Side-chain replacements in a nanobody directed at an SHS2 domain-containing protein

The target was an SHS2 domain-containing protein from Synergistales, possibly one domain of a longer chain. Its site lay mainly on β-strands, with a few loop residues, and combined charged, small polar and hydrophobic side chains.

Target sequence: MAWRLLEHTADAGFEAEADTLAEVFLDAAEAFLFLAAGLTPGDFPGSGEKSELFLSSPDGEELAVSWLNELLFLAETRSVFFLPVKVTVSLSPPAIAASGRTVPLNGRVLSVKAATYGGLVLRTSPRPFLRMILDL

Starting nanobody (VHH): QVQLQESGGGLVQAGGSLRLSCAASGSTFSTLSMGWYRQAPGKQRELVAHSTTLGDTLYADSVKGRFTISRDNAKNTVYLQMNSLKPEDTAVYYCNADDVYGDDDDDDYWGQGTQVTVSS

Predicted complex (target, then binder):
Amino acid sequence: MAWRLLEHTADAGFEAEADTLAEVFLDAAEAFLFLAAGLTPGDFPGSGEKSELFLSSPDGEELAVSWLNELLFLAETRSVFFLPVKVTVSLSPPAIAASGRTVPLNGRVLSVKAATYGGLVLRTSPRPFLRMILDL
Amino acid sequence: QVQLQESGGGLVQAGGSLRLSCAASGSTFSTLSMGWYRQAPGKQRELVAHSTTLGDTLYADSVKGRFTISRDNAKNTVYLQMNSLKPEDTAVYYCNADDVYGDDDDDDYWGQGTQVTVSS
């Protein structure tokens, strides 16, 4: 697990750091699912409908926010969590392709209203890193 | 099981062009999300270009505007057109596939690689 919850702050959020930007975006989705619904990778092994997502954005920071807000959008509008397995990320132009599975919410109430730009950090060096604050 | 075979590598002068091909077999091509990665000596393998099952594309910053990924569904083949080549593009180029809608979620499939060498 290459993400952690923010400490020493009143805000809900996470930090993720990894060897690749793709791993950071995958870790961000894990952190989001944990904060939004208490989900961990073991909760849905090998189940759910296979699915693919593609998003593009004007810049990398907007891509990161849009990535998590797309996961939230699917939960709100289609009543599914998207559980990514593989992620491919580019910053020129900023885009993400993800494959994984969707699983039903099963009546869970989401704790998160939005991923936000407040306090957002995205960097590619010295190691890919993302910090994000979520609106509960 | 997906099998990937790269071809089209070689030696080329800076400013030149090459077209790499990756033929896929052993699975339904339309469910493959495919891309090109490269690895120079002493460096980690890095993304070059990717095409989703629906043909959406991504490119590394270093190749944007010079390289184009494309698919030919009739030939079960993905191409990388590389223009305006630079010595920094010298690497082994690997084809990669993820079978998005196949039976196994966990397998990345990789070709054995094709060498591209760009002389100054």

Residues are numbered sequentially along each chain, not by an antibody scheme. All structures and binding outcomes were predicted from modeled complexes, and none was measured.

In the starting binder, Leu58 of CDR2 lay in a target patch including Phe54, Thr88, Ala95 and Ile96, while binder Thr53 hydrogen-bonded to target Glu52. The acidic CDR3 loop met the target's Lys50, Lys86 and Arg101. Each trial placed replacements in the best binder so far, called the parent.

Trial 1. Introduced into the parent, V100S and D108S produced a predicted loss in binding. In CDR3, Val100 had rested against target Glu52 and Ser99. Serine kept the former contact and added a backbone hydrogen bond with target Ser51. Binder position 108 gave up its salt bridge to target Lys86, although the binder's Asp98 and Tyr37 engaged that lysine instead. The smaller side chains may have covered the site less well, and neither was kept.

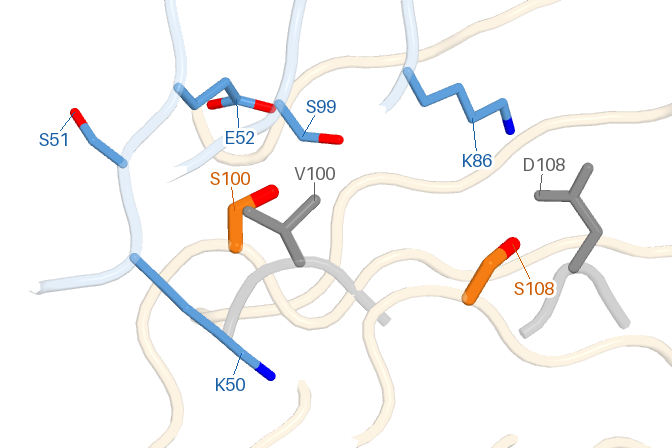
V100S and D108S near target Lys50, Ser51, Glu52, Lys86 and Ser99, with old side chains gray, new ones orange and target residues blue. These views use one predicted model apiece and draw its polar contacts as dashes; only those that persist from model to model count as bonds in the text.

Trial 2. The S33E and L58W variant was predicted to bind far less strongly. Ser33 of CDR1 had hydrogen-bonded to target Glu52, and binder Leu58 had occupied the patch beside target Phe54. The variant could not be placed reliably, so its contacts were unknown. Repulsion between glutamates and crowding by tryptophan were both plausible causes. The parent was retained.

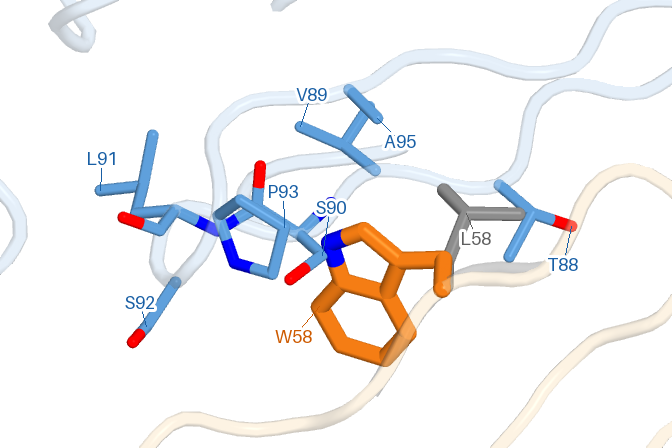
L58W laid onto the parent's pose, with target Thr88 through Pro93 and Ala95.

Trial 3. The T57P and L58I variant was set against the parent, and its computed binding was far inferior. In CDR2, Thr57 had only grazed target Phe54, whereas its neighbor Leu58 packed broadly. No dependable complex emerged. Proline restricts the backbone and removes an amide hydrogen, so it may have distorted this segment, but the trial did not separate the two replacements. The pair was discarded.

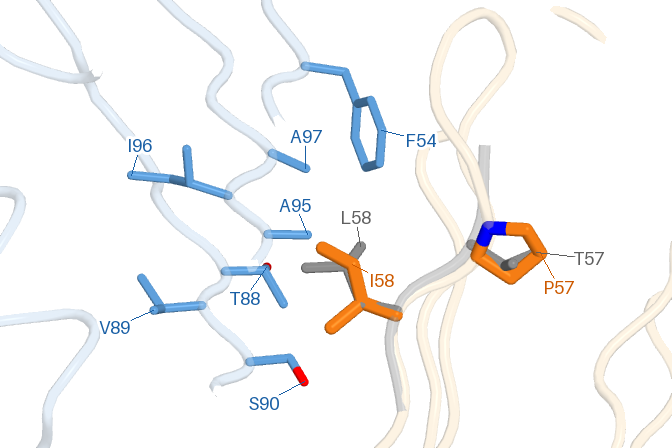
T57P and L58I laid onto the parent's pose, near target Phe54, Thr88, Ser90 and Ile96.

Trial 4. Relative to the parent, D56E with D108Q was predicted to bind better. Glu56 of CDR2 lay against target Phe54, as aspartate had. Gln108 of CDR3 packed against target Lys86 in place of the salt bridge, while that lysine gained a salt bridge from binder Asp98 and a hydrogen bond from framework Tyr37. Similar bonds had appeared in trial 1, so they alone did not explain the gain. This variant became the parent.

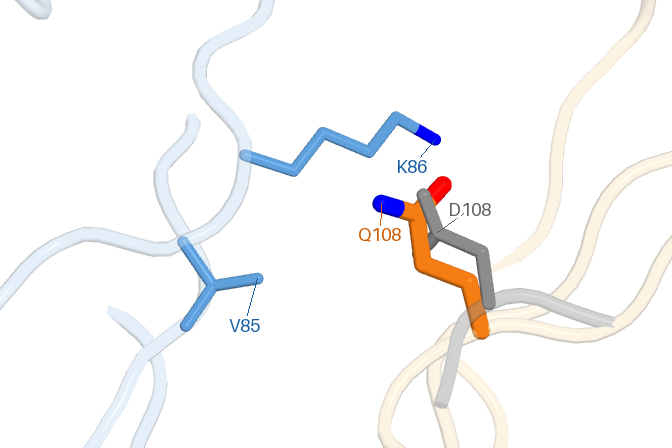
D108Q in superposed binders, beside target Val85 and Lys86.

Trial 5. Introduced into the parent, D98Q and Y101N produced a large loss in modeled binding. Asp98 of CDR3 had formed a salt bridge with target Lys86 and a hydrogen bond with target Ser99, but glutamine scarcely reached either. Binder position 101 only brushed target Lys50 before and after, although the binder's Asp99 and Asp104 lost bonds to that lysine. Removal of the carboxylate seemed the likelier cause, and the parent stood.

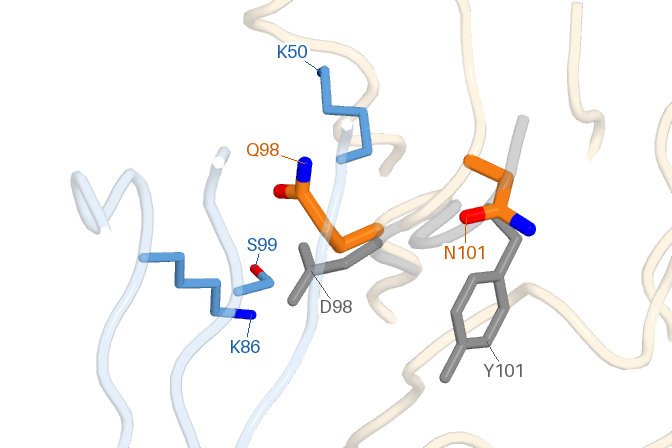
D98Q and Y101N with target Lys50, Lys86 and Ser99.

Trial 6. The D99Y and D105Y variant was expected to bind less strongly. Within CDR3, Tyr99 lost the backbone hydrogen bond to target Lys50, while Tyr105 gained one to target Arg101, which aspartate had hardly reached. The salt bridge from binder Asp104 to target Lys50 also disappeared. A less acidic loop may have suited this basic region less well. Neither tyrosine was kept.

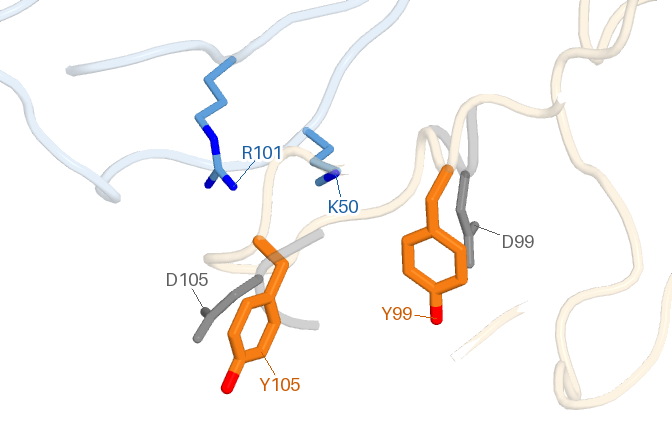
D99Y and D105Y with target Lys50 and Arg101.

Trial 7. The T52S, T53L and G102A variant was compared with the parent, and its predicted binding was far inferior. In CDR2, Thr52 had packed against target Glu52 and Phe54, and Thr53 had bonded to that glutamate through both backbone and side chain. Gly102 of CDR3 had only skimmed target Lys50. The new complex was too uncertain to interpret, but leucine lacks a hydroxyl to offer a carboxylate, which may have mattered. All three were dropped.

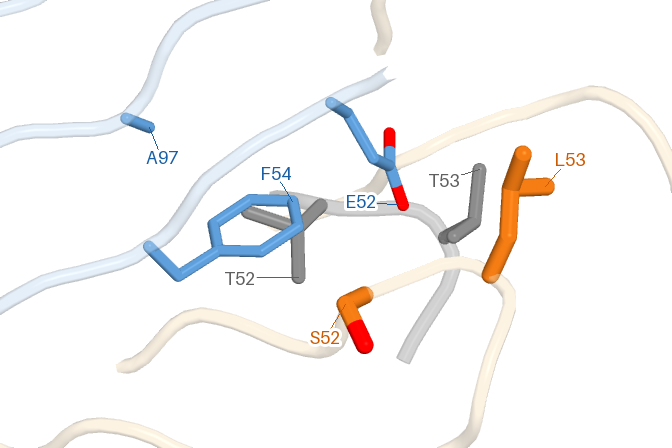
T52S and T53L with target Glu52, Phe54 and Ala97.

Trial 8. Relative to the parent, T52R with D104W and D107V was computed to bind far worse. In CDR3, Asp104 had formed a salt bridge with target Lys50, and Asp107 another with target Arg101. No trustworthy arrangement was found for the variant. Hydrophobic side chains could not preserve those bridges, and arginine may have been too long for the space binder Thr52 had filled, despite the nearby target Glu52. The parent was unchanged.

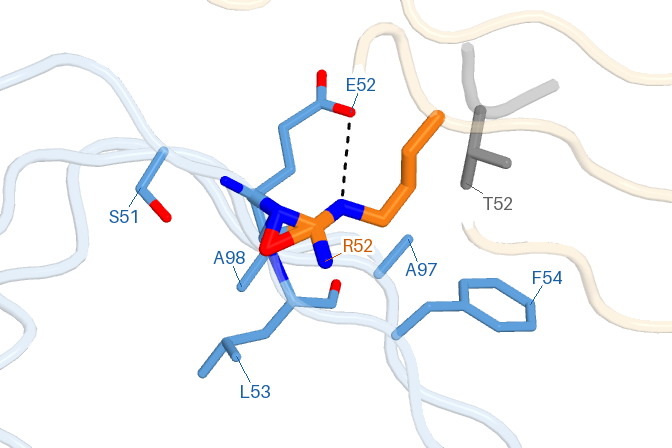
T52R with target Ser51 through Phe54, Ala97 and Ala98.

Trial 9. Introduced into the parent, T53F, D104L and D107S produced a large predicted loss in binding. Together they removed the CDR2 hydroxyl that bonded to target Glu52 and the CDR3 carboxylates that paired with target Lys50 and Arg101. The variant's position remained unresolved. Depriving charged target residues of polar partners was a reasonable explanation, although no single replacement could be blamed. None was carried forward.

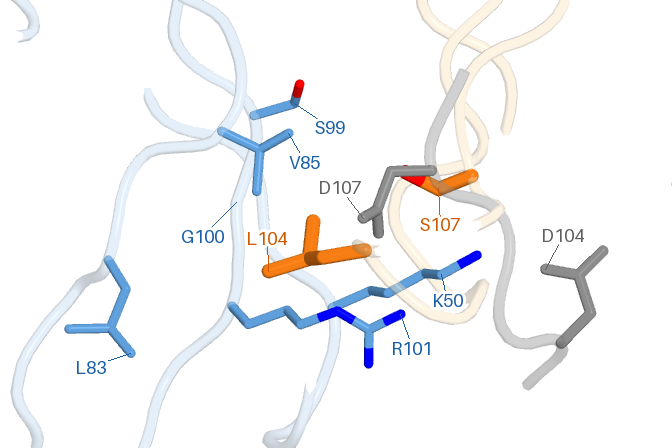
D104L and D107S laid onto the parent's pose, near target Lys50, Val85 and Arg101.

Trial 10. The D98E and V100A variant was predicted to bind much less strongly. In CDR3, Asp98 had linked target Lys86 and Ser99, and Val100 had leaned on target Glu52. The new contacts could not be established. Because glutamate preserved the charge, the result suggested a problem of fit, from extra length at binder position 98, lost bulk at 100, or both. The parent was retained.

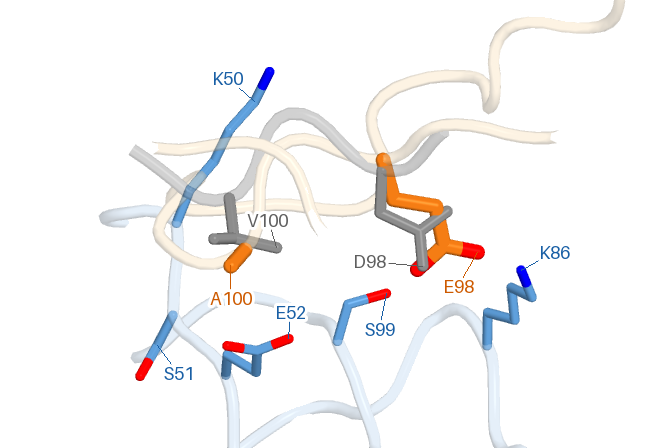
D98E and V100A laid onto the parent's pose, near target Glu52, Lys86 and Ser99.

Trial 11. The E56F and Y101R variant was set against the parent, and its modeled binding was inferior. Phe56 of CDR2 lay against target Phe54 just as glutamate had, and the new CDR3 arginine, like tyrosine, hardly met target Lys50. Binder Leu58 lost contact with target Ala97. These small changes left the cause unclear, though added positive charge near a lysine may have been unfavorable. The pair was set aside.

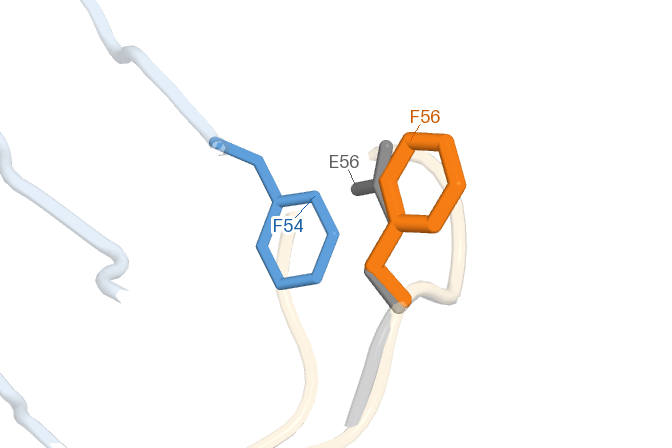
E56F beside target Phe54.

Trial 12. Relative to the parent, L54Q with L58I was expected to bind better. In CDR2, Leu54 had made no lasting contact, and glutamine only grazed target Glu52. Binder Ile58 kept leucine's contacts with target Phe54, Thr88, Ala95, Ile96 and Ala97 and added Ser90. Framework Asp61 also gained a hydrogen bond to target Ser92. Isoleucine may have fitted the patch better, though its contribution was not isolated, and its acceptance here pointed to proline as the difficulty in trial 3. Both replacements entered the parent.

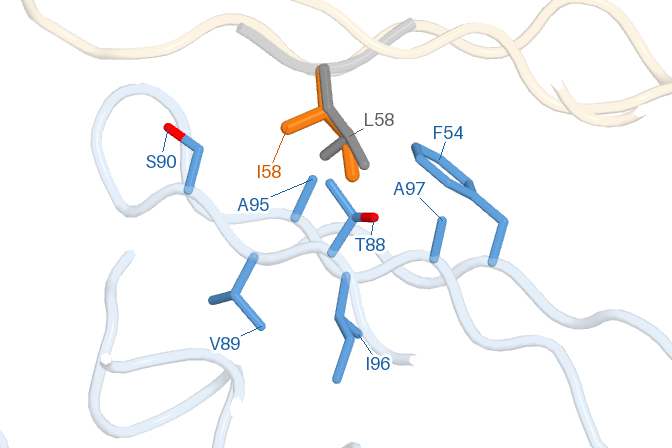
L58I with target Phe54, Thr88 through Ser90 and Ala95 through Ala97.

Trial 13. Introduced into the parent, T31D and Q108D produced essentially no net change in predicted binding. Position 31 of CDR1 made no persistent contact in either form. Asp108 of CDR3 restored its salt bridge with target Lys86, but binder Asp98 lost its own, and CDR3 contacts with target Lys50 and Val85 lapsed. The two aspartates appeared to be alternative partners for one lysine. The parent kept Thr31 and Gln108.

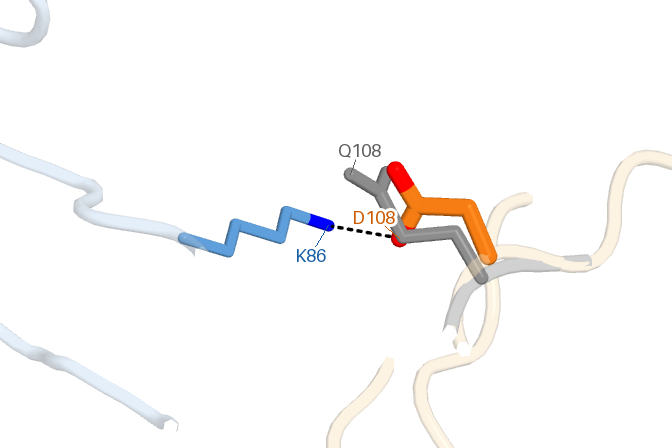
Q108D beside target Lys86.

Trial 14. The S33G, Y59L and D99N variant was computed to bind more strongly. Gly33 of CDR1 gave up the hydrogen bond to target Glu52, and Asn99 of CDR3 lost the backbone bond to target Lys50. Leu59 of CDR2 preserved the backbone bond to target Ser90. Elsewhere, binder Asp61 gained a bond to the backbone of target Ser92, binder Val100 reached target Ser99, and binder Asp98 exchanged its salt bridge with target Lys86 for packing. This mixture did not clearly explain the gain. All three replacements were carried forward.

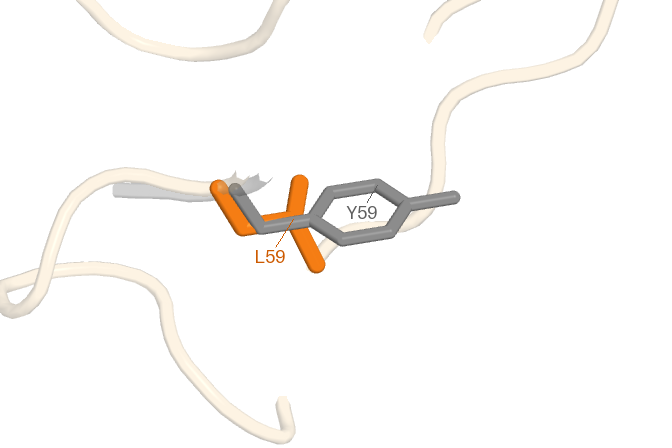
Y59L, with no target residue near enough to be drawn.

Trial 15. The I58Q, N96E and G102Y variant was compared with the parent, and its predicted binding was far inferior. Ile58 of CDR2 had filled the patch beside target Phe54. In CDR3, Asn96 had hydrogen-bonded to target Lys86, and the Gly102 backbone to target Lys50. Without a reliable complex, the possible causes included a polar amide in a largely nonpolar patch, an overlong partner for Lys86, and a ring where the loop needed glycine. The parent stood.

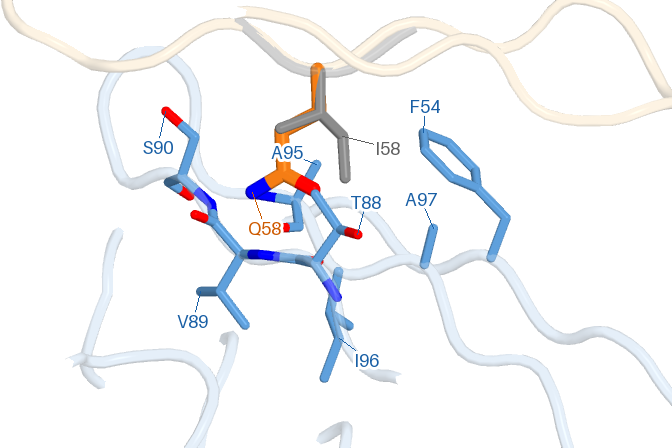
I58Q laid onto the parent's pose, near target Phe54, Thr88, Ala95 and Ile96.

Trial 16. Relative to the parent, T53D with Q54Y was predicted to bind far worse. In CDR2, Thr53 had hydrogen-bonded to and packed against target Glu52, which the adjacent Gln54 merely brushed. The variant had no convincing placement. Aspartate would have set a negative charge against the glutamate in place of a hydrogen-bond donor, although tyrosine may also have contributed. Neither was kept.

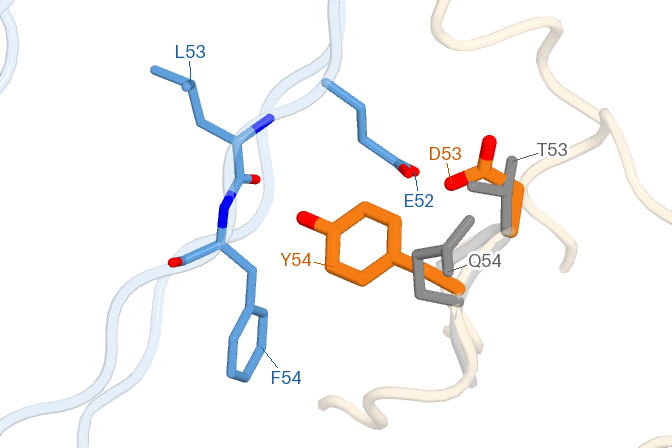
T53D and Q54Y laid onto the parent's pose, with target Glu52, Leu53 and Phe54.

The best design was that of trial 14, which carried S33G, L54Q, D56E, L58I, Y59L, D99N and D108Q. Its complex was modeled with confidence, and its predicted binding was far better than that of the starting nanobody.

Final nanobody: QVQLQESGGGLVQAGGSLRLSCAASGSTFSTLGMGWYRQAPGKQRELVAHSTTQGETILADSVKGRFTISRDNAKNTVYLQMNSLKPEDTAVYYCNADNVYGDDDDDQYWGQGTQVTVSS

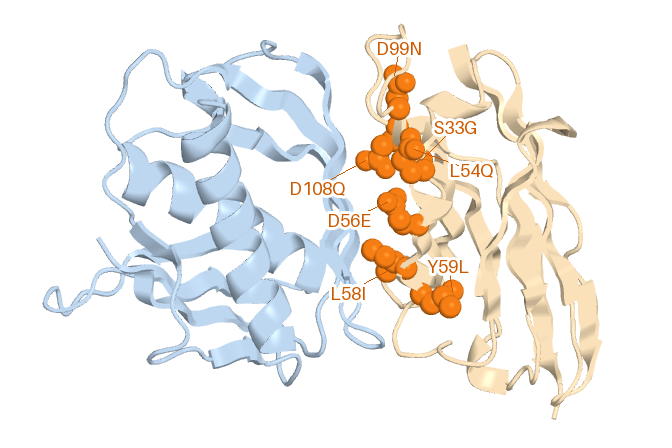
The whole final complex, with the target pale blue, the binder pale orange and side chains that differ from the start as orange spheres.

For this target, the predictions favored a branched aliphatic side chain at binder position 58, isoleucine in the best design, over target Phe54, Thr88 and Ala95 through Ala97. They also favored threonines at binder positions 52 and 53 beside target Glu52. The binder's Leu47 and His50 supported this region at target Thr88, while its residue 59 backbone and Asp61 bonded to target Ser90 through Ser92.

Around target Lys86, the favored binder offered the polar groups of Tyr37, Asn96, Asp98 and Gln108, and a charge at 108 brought no evident advantage. It also retained Val100, Gly102 and the acidic CDR3 stretch facing target Lys50 and Arg101. The predictions disfavored variants with proline at binder position 57, tryptophan or glutamine at 58, substitutes for Thr52, Thr53 or Asp98, smaller residues at 100, or hydrophobic residues in the acidic stretch. Because every trial combined replacements, these preferences remained inferences about the individual positions.